Walking a nanobody across a receiver-domain surface

The starting design was a nanobody, a single-domain antibody fragment, set against a response regulator receiver protein from the Terrabacteria group. Proteins of this family usually relay bacterial signals by accepting a phosphoryl group on an aspartate. Every structure and every outcome described here came from computation, not from the bench, so whether any of these designs truly binds is unknown. Residues are numbered sequentially along each chain as shown.

Target sequence: MNRKILIVDDEEDVRAIAKLGLEMAAGWNVLTASSGQEALKVAATHKPDVILLDMMMPDMDGRATLQQLKANPATKKIPVILLTAKLQQSDRESFTDMDVAAIFAKPFRPLKLAEQINEVLVAL

Starting nanobody sequence: QVQLVESGGGLVQPRGSLRLSCAASGFDIFFSGMSWYRQAPGKEREMVSTINSFRDLANYSDSVKGRFTISRDNAKNTVYLHMNSLKPEDTAVYYCNARGYDPDPWGQGTQVTVSS

Backbone model:
């Protein structure tokens, strides 16, 4: 299935390698945003099928970005998958109330990312 | 060090039930997608069931849908495969696997034998 994906991460190398991996493995249409504020605009305009959202960004972090995505009728139905390096048991409580479809580890495997996303989306 | 250990296999009569366990160490299954695979003699390893990270969103192969249930217990860091209405064709070595690693870790497997 050909999908439109928005990748939100403040690090250029992360955006570039994720975009390349999704295009190479699945031929997906990949949009990027370097900040939470840009992500809100791109998501409302382009209505992606899924958003990969980095938790740790300057100014407007992933939690704040998620809250605004879910508050806006134009974007609230778009599934969000979080990207995080906070993978310890002590970190679980920080995620329990978040309206997301899944949590993926950083660093991620670029060529397996599409498969992981598909597994989430087909299970929804 | 990431490890997966399957248990709970054994000999069971047709239409019987079994629960397989996959205990994980070295990582937190809350953040990983987990899968069960099986391999019957002379056949290729095939997917049985998957469960997503964070939420309990599950997929099943057509051959087990309605009979098998995957679940997890995050407090015990363990994934289960509840197998009901077992058939001789379910006889296989069952493996669990965690996704998102390089390479993805596999357990040693547990033998399930359904008498004919």
């Amino acid at each position: 299935m050909n999908r439109k994906i928005l990748i939100v991460d403040d690090e250029e190398d992360v955006r570039a390698i994720a975009k390349l991996g999704l295009e190479m493995a699945a031929g997906w249409n990949v949009l990027t945003a370097s900040s939470g504020q840009e992500a809100l605009k791109v998501a409302a305009t382009h209505k992606p099928d899924v958003i990969l959202l980095d938790m740790m960004m300057p100014d407007m972090d992933g939690r704040a970005t998620l809250q605004q995505l879910k508050a806006n009728p134009a974007t609230k139905k778009i599934p969000v998958i979080l990207l995080t390096a906070k993978l310890q048991q002590s970190d679980r409580e920080s995620f329990t109330d978040m309206d997301v479809a899944a949590i993926f580890a950083k660093p991620f495997r670029p060529l397996k990312l599409a498969e992981q996303i598909n597994e989430v989306l087909v299970a929804l | 060090q990431v490890q997966l250990v399957e248990s709970g296999g054994g000999l069971v009569q047709p239409r019987g039930s079994l629960r397989l366990s996959c205990a994980a160490s070295g990582f937190d299954i809350f953040f990983s997608g987990m899968s069960w695979y099986r391999q019957a003699p002379g056949k290729e390893r095939e997917m049985v069931s998957t469960i997503n990270s964070f939420r309990d969103l599950a997929n099943y192969s057509d051959s087990v849908k309605g009979r098998f249930t995957i679940s997890r217990d995050n407090a015990k860091n363990t994934v289960y495969l509840h197998m009901n209405s077992l058939k001789p064709e379910d006889t296989a070595v069952y493996y669990c696997n965690a996704r998102g690693y390089d390479p993805d870790p596999w357990g040693q497997g547990t033998q399930v034998t359904v008498s004919s």

In its modelled pose, the nanobody used all three of its binding loops (CDRs). From CDR1, D28 formed a salt bridge with target R92, F30 lay against R92, and F31 sat against target L87, F95 and I103. In CDR2, N52 touched target V120, the S53 side chain hydrogen-bonded to the backbone of I103, F54 covered F95, V100, A102 and I103, R55 rested on A101, and L57 met A123 and L124. In CDR3, R99, D102 and D104 made salt bridges with target E119, R109 and K112. Outside the loops, the backbone of N74 hydrogen-bonded to R92. This was the first working design.

1. The first variant carried F54I/R55Y/L57V, all in CDR2, and was predicted to bind much worse. In the working design these positions covered a mostly hydrophobic stretch of the target, from F95 through A101 and I103 to L124. The model could not place the variant reliably, so its new contacts are unknown. Losing the positive charge at 55 may have hurt, but three mutations came together and none can be singled out. The working design stayed as it was.

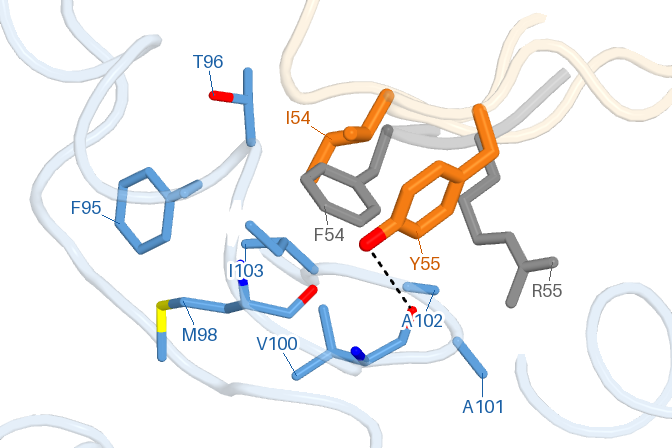
Close-up of F54I and R55Y, with the old side chains in gray, the new ones in orange, and target residues including F95, V100, A101 and I103 in blue. Throughout, dashed lines are the polar contacts of just the one model drawn; some don't hold up in repeat predictions, and the text doesn't count them.

2. Next came F54W/L57I, again in CDR2, and the calculation disfavored it. F54 had been lying across target F95, V100, A102 and I103, while L57 touched A123 and L124. No trustworthy pose emerged for the replacements. Tryptophan is bulkier than phenylalanine and may have crowded its patch, though the isoleucine could equally have contributed. The variant was set aside.

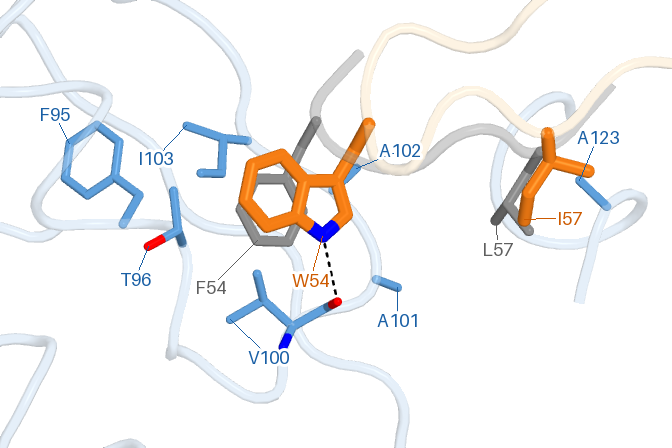
Close-up of F54W and L57I beside target residues including F95, V100, I103 and A123.

3. The third variant moved to CDR3 with G100S/Y101D/D102F, and it was expected to reduce affinity. Before the change, G100 and Y101 only grazed the target near R109, while D102 held a salt bridge with that arginine. The model settled on no dependable arrangement afterward. One mutation added an acid near R109 and another removed one, so charge alone offers no clear explanation. The working design was kept.

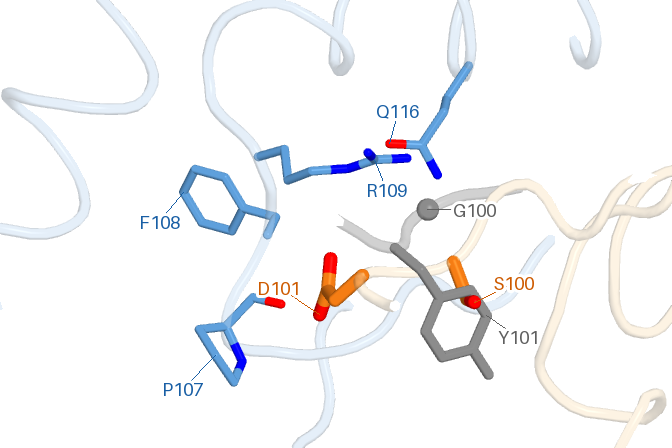
Close-up of G100S and Y101D near target residues P107, F108, R109 and Q116.

4. N52Q/F54W/G100A spanned CDR2 and CDR3, and was predicted to be severely damaging. N52 had touched target V120, F54 had covered the patch around F95 and I103, and G100 had sat at the edge near R109 and Q116. The variant's own contacts could not be read with confidence. Glutamine is longer than asparagine but just as polar, so it probably offered V120 little. Which mutation did the harm remains open, and none was carried forward.

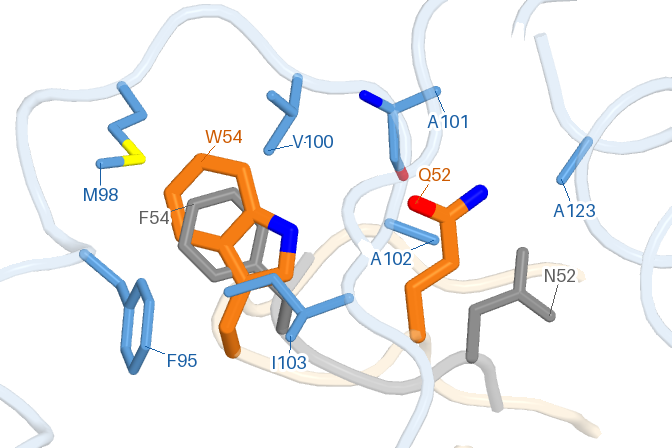
Close-up of F54W and N52Q beside target residues including F95, V100, I103 and A123.

5. With R55G/G100Y/D104E, the predicted loss of affinity was again large. R55 had rested on target A101, G100 had been a marginal neighbor of R109 and Q116, and D104 had paired with K112. Glutamate keeps the negative charge of aspartate, but glycine leaves position 55 with neither charge nor side chain, which may have mattered. The modelled complex was too uncertain to test that idea. The working design did not change.

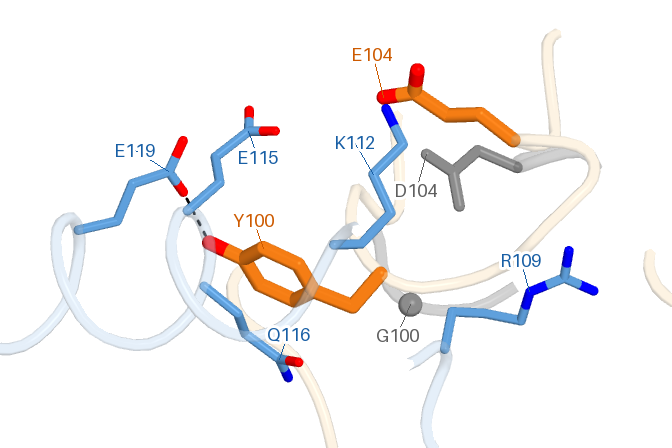
Close-up of G100Y and D104E near target residues R109, K112, E115, Q116 and E119.

6. The N52K/D102Y variant was strongly disfavored by the calculation. N52, in CDR2, had been in contact with target V120, and D102, in CDR3, had paired with R109. No interface could be assigned reliably to the new side chains. Lysine brought a charge to a spot facing a hydrophobic valine, a plausible cost, though the change at 102 came with it. Both mutations were dropped.

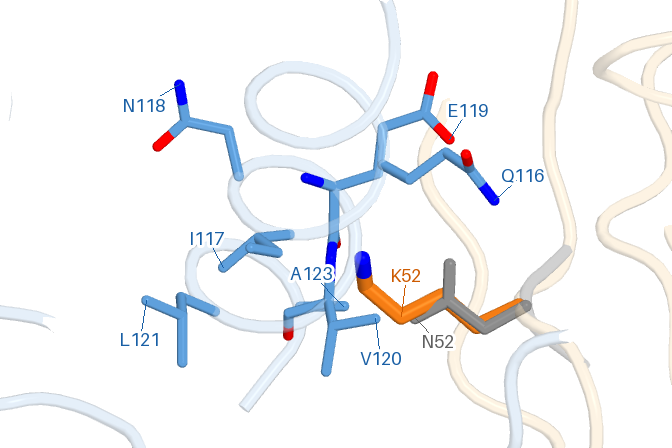
Close-up of N52K, with the variant laid onto the earlier design's pose, near target residues including E119, V120 and A123.

7. F31Q/S53N/Y101D was also expected to reduce affinity greatly. F31 had been pressed against target L87, F95 and I103, the S53 side chain had bonded to the backbone of I103, and Y101 had sat loosely by R109. Where the substitutes would lie was unclear. A polar glutamine is likely a poor stand-in for an aromatic ring on such a hydrophobic surface, but the variant doesn't isolate that effect. The working design stood.

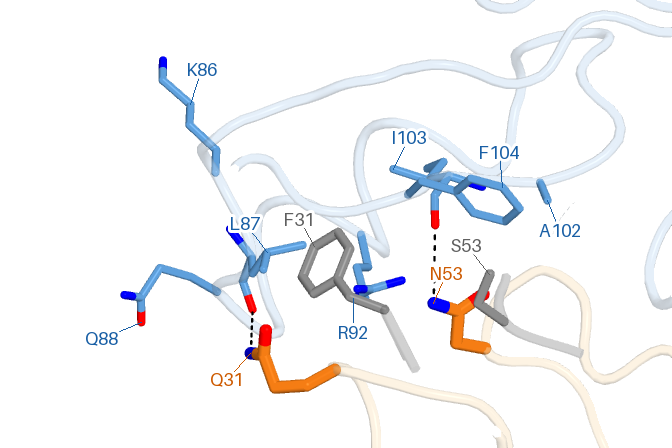
Close-up of F31Q and S53N beside target residues including L87, R92, A102 and I103.

8. Two neighbors in CDR2 changed in S53W/R55V, which was predicted to bind far worse. S53 is small, and its side chain had hydrogen-bonded to the target's backbone at I103; R55 had lain on A101. The calculation offered no pose worth interpreting. Tryptophan is much larger than serine and may not have fitted, while valine also removed the charge at 55. Neither mutation was kept.

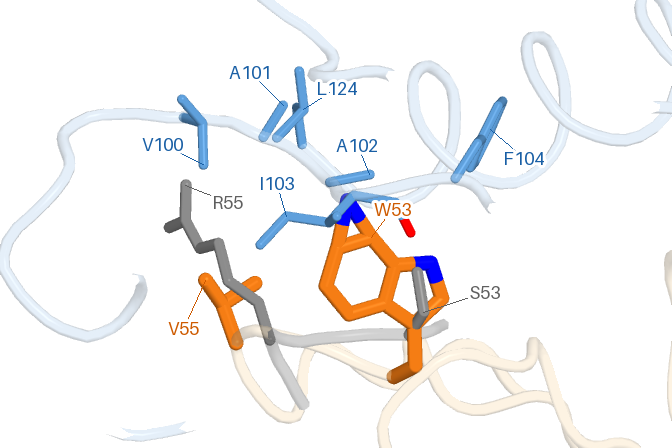
Close-up of S53W and R55V beside target residues V100, A101, A102, I103, F104 and L124.

9. F30Y/S53N looked gentler on paper, yet it was predicted to be heavily damaging. F30 had rested on target R92, and S53 had held its side-chain hydrogen bond to the backbone of I103. The resulting pose was unresolved. Asparagine can still form hydrogen bonds but is larger than serine, so a tight fit at 53 is one possible reason. The working design remained in place.

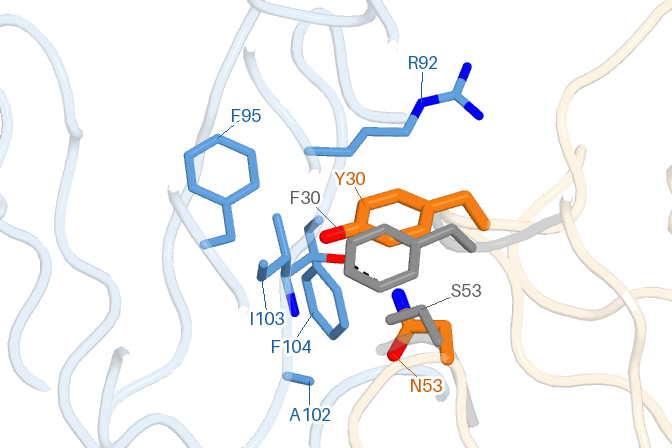
Close-up of F30Y and S53N beside target residues R92, F95, A102, I103 and F104.

10. The variant F30D/F31V/N52K joined two CDR1 mutations to one in CDR2, and was expected to weaken binding by a wide margin. F30 had lain on target R92, F31 on L87, F95 and I103, and N52 on V120. The new contacts could not be established. Valine is much smaller than phenylalanine and probably covered less of the hydrophobic surface, but any of the three could have done damage. All were discarded.

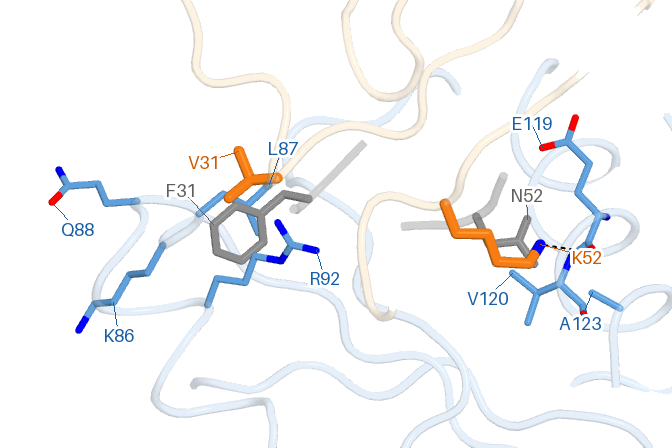
Close-up of F31V and N52K beside target residues including L87, R92, E119 and V120.

11. F54P/R55K/D102L crossed CDR2 and CDR3, and was expected to enhance affinity, so it became the working design. P54 still covered target V100, A102 and I103, trading F95 for T96. K55 now touched V100 and formed a salt bridge with D99, and L102 stayed against R109 without the old charge pair. F30 gained F95, T96 and I103, while S53 lost its side-chain hydrogen bond to I103. The pairing of opposite charges at K55 and D99 probably helped, though the three mutations weren't separated.

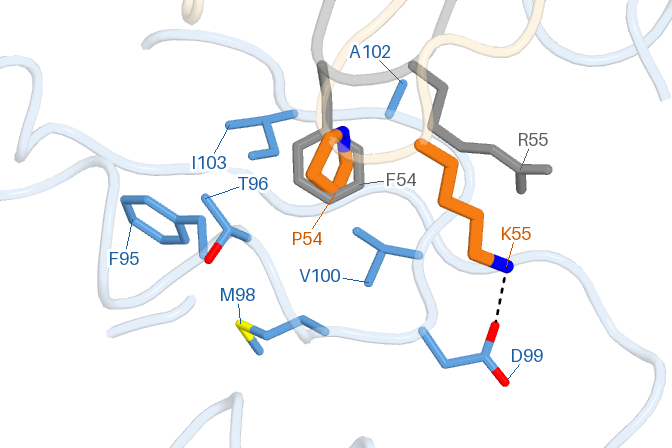
Close-up of F54P and R55K beside target residues including F95, D99, V100 and I103.

12. P54K/N59P/L102I was built on that design and was predicted to be much worse. P54 had covered target T96, V100, A102 and I103, N59 had touched V122 and A123, and L102 had sat on R109. No convincing placement was found for the new residues. Lysine put a charge against a largely hydrophobic patch, which may have been costly, but the other two changes cloud the reading. The working design was retained.

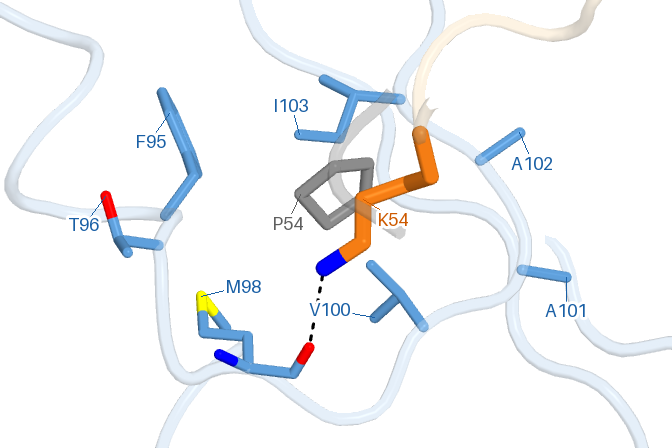
Close-up of P54K beside target residues including T96, V100, A102 and I103.

13. D28Y/F30W/A58V was disfavored by the calculation. Y28 replaced a salt bridge to target R92 with a hydrogen bond and some contact with Q89 and R92. W30 kept R92, F95 and I103 but lost T96, and V58 stayed as marginal to A123 as alanine had been. The backbone hydrogen bond from N74 to R92 also disappeared. Giving up the negative charge opposite R92 may account for part of the loss. Nothing was carried forward.

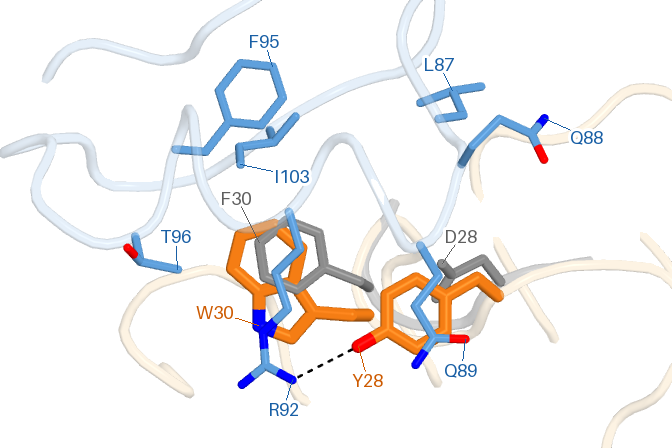
Close-up of F30W and D28Y beside target residues including Q89, R92, F95 and I103.

14. A large drop in affinity was predicted for S53R/L102I/P103V, and the whole pose shifted. S53 had shared a backbone-to-backbone hydrogen bond with target I103; R53 instead used its side chain to bond to the backbone of F95 and lay on V100 and A101. I102 lost its hold on R109, and V103 found no lasting contact. Arginine's much greater size may have helped displace the loop, but new contacts also formed elsewhere, so the contacts don't fully explain the result. The working design was unchanged.

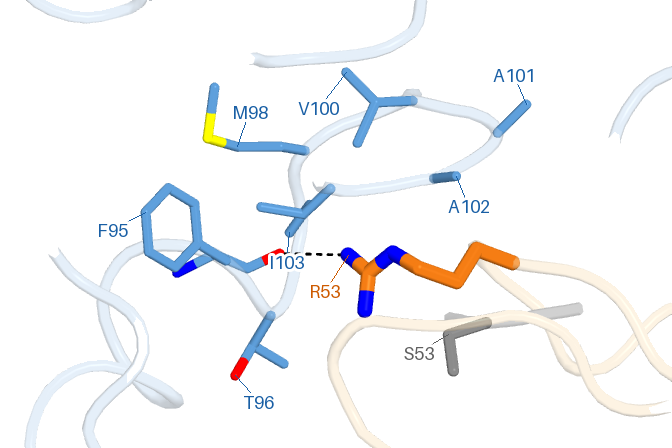
Close-up of S53R, with the old binder laid onto the new pose, beside target residues including F95, V100, A101 and I103.

15. The variant N52L/A58T/Y101Q was predicted to bind better and became the working design. L52 exchanged asparagine's contact with target A102 for one with V120. T58 stayed at the fringe near A123, and Q101 remained a loose neighbor of R109, now also reaching A105. Leucine is a better hydrophobic match for valine than asparagine is, the likeliest reason visible here, though the contact changes were modest and the mutations came as a set.

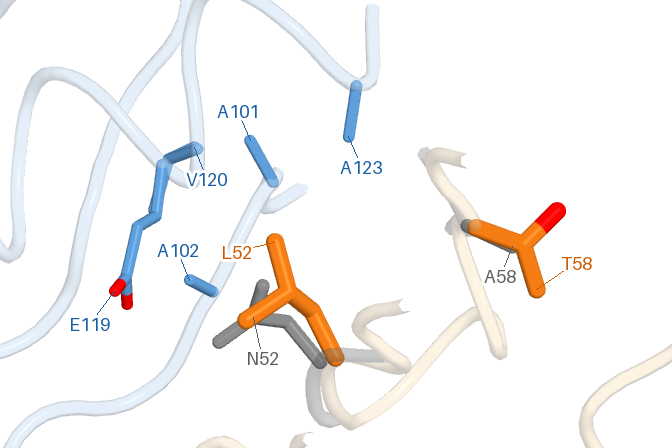
Close-up of N52L and A58T beside target residues A101, A102, E119, V120 and A123.

16. L52I/N59L continued in CDR2; the calculation favored it, and it replaced the working design. I52 touched target A102, E119 and V120, where leucine had touched only V120. L59 kept V122 and A123 and added E119. Small losses came elsewhere: K55 no longer lay against D99, and R99 no longer lay against E115. The added hydrophobic contact at 52 and 59 plausibly outweighed them, with credit shared between the two mutations.

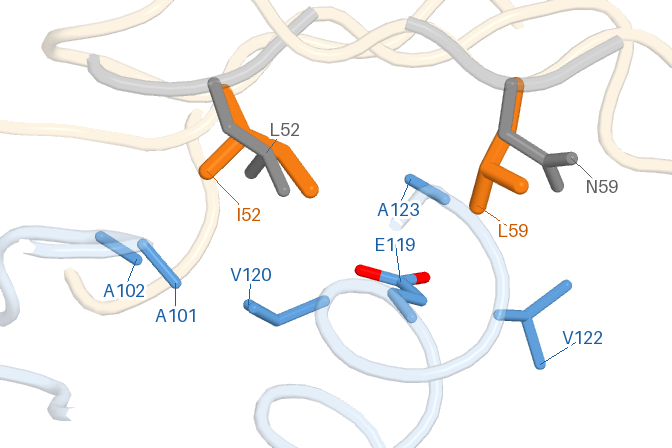
Close-up of L52I and N59L beside target residues including A102, E119, V120 and V122.

17. L59Y/Q101G was predicted to be damaging. Y59 held on to target V122 but let go of E119 and A123. G101 gained a backbone-to-backbone hydrogen bond with P107, yet L102 lost R109 and N74 no longer lay against R92. Tyrosine is larger and more polar than leucine, and probably suited this small hydrophobic spot less well. The one new bond evidently didn't compensate in the prediction, and the working design was kept.

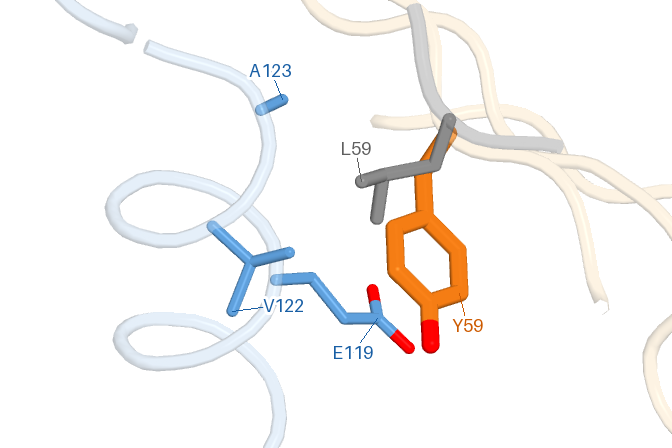
Close-up of L59Y beside target residues E119, V122 and A123.

18. F30M/L57I/L102R was expected to reduce affinity sharply. M30 kept target R92 but lost F95, T96 and I103. I57 held A123 and L124 and added A101, so contacts alone give no case against it. R102 lost the contacts that leucine had made with P107 and R109. Two positive charges repel, which may explain why arginine did not settle beside R109. The three changes weren't tested apart, and all were rejected.

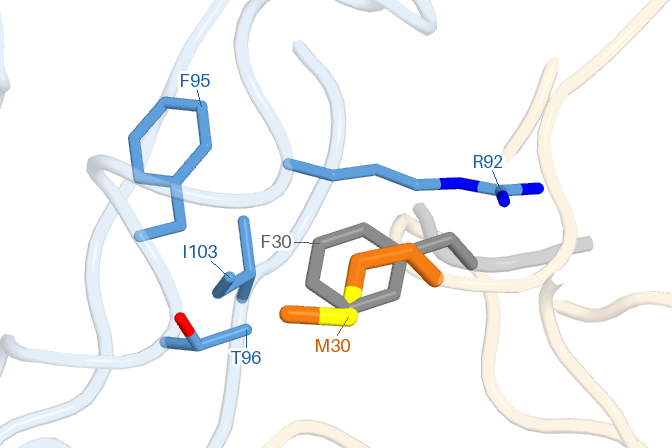
Close-up of F30M beside target residues R92, F95, T96 and I103.

19. S53I/T58V was predicted to bind worse. I53 kept the backbone-to-backbone hydrogen bond with target I103 and even added side-chain contact there, while V58 stayed marginal near A123. Yet F30 lost F95 and I103, and the backbone of N74 lost its hydrogen bond to R92. The bulkier isoleucine may have disturbed its surroundings, though the model doesn't show how. The working design stayed.

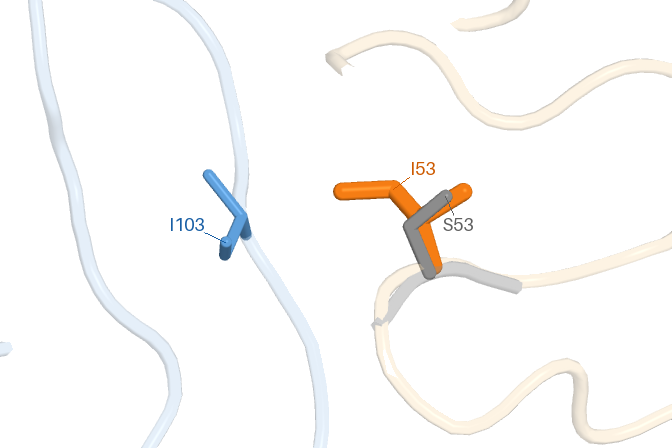
Close-up of S53I beside target residue I103.

The best design overall was therefore the one reached with L52I/N59L. It differs from the start by N52I, F54P, R55K, A58T, N59L, Y101Q and D102L, and is predicted to bind far better, with moderate confidence in its modelled interface.

Final nanobody sequence: QVQLVESGGGLVQPRGSLRLSCAASGFDIFFSGMSWYRQAPGKEREMVSTIISPKDLTLYSDSVKGRFTISRDNAKNTVYLHMNSLKPEDTAVYYCNARGQLPDPWGQGTQVTVSS

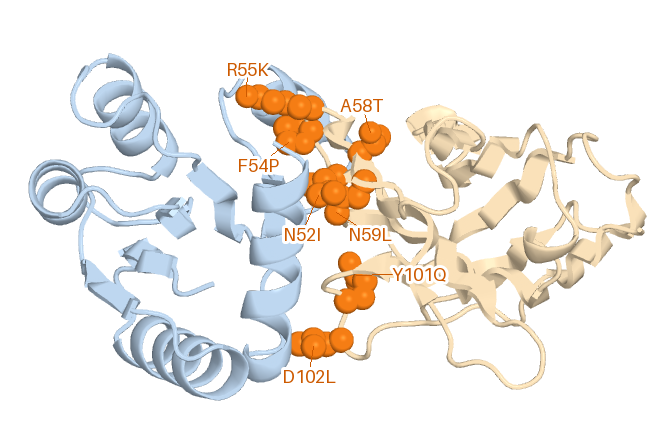
The whole final complex, with the target in pale blue, the binder in pale orange, and the side chains that differ from the start as orange spheres.

What does this target want from a binder? Every variant changed at least two positions, so these lessons are what the predictions favor, not isolated effects. The center of the interface is hydrophobic. In CDR1, the predictions favor phenylalanine at 30 and 31, against target R92, F95 and their neighbors; every variant that replaced either one lost. In CDR2, they favor isoleucine at 52 and leucine at 59, facing A102, E119, V120, V122 and A123. Lysine and glutamine at 52, and proline and tyrosine at 59, appeared only in losing variants. Leucine at 57 is best left alone, since valine and isoleucine never featured in a gain.

The turn of CDR2 is more particular. Serine at 53 should stay small: asparagine, tryptophan, arginine and isoleucine all came with losses. Proline at 54 fits the patch around V100, A102 and I103, where isoleucine, tryptophan and lysine fared poorly. At 55, a positive charge looks valuable, and lysine pairs with target D99; tyrosine, glycine and valine all came with losses.

Charges serve best around the rim. D28 pairs with target R92, R99 with E115 and E119, and D104 with R109 in the final model. At 102, leucine beside P107 and R109 is favored over the original aspartate, while phenylalanine, tyrosine, isoleucine and arginine appeared only in losing variants. The advice, then, is to keep the middle hydrophobic and closely fitted, place opposite charges at the edges, and avoid bulk at 53 or a positive charge beside R109.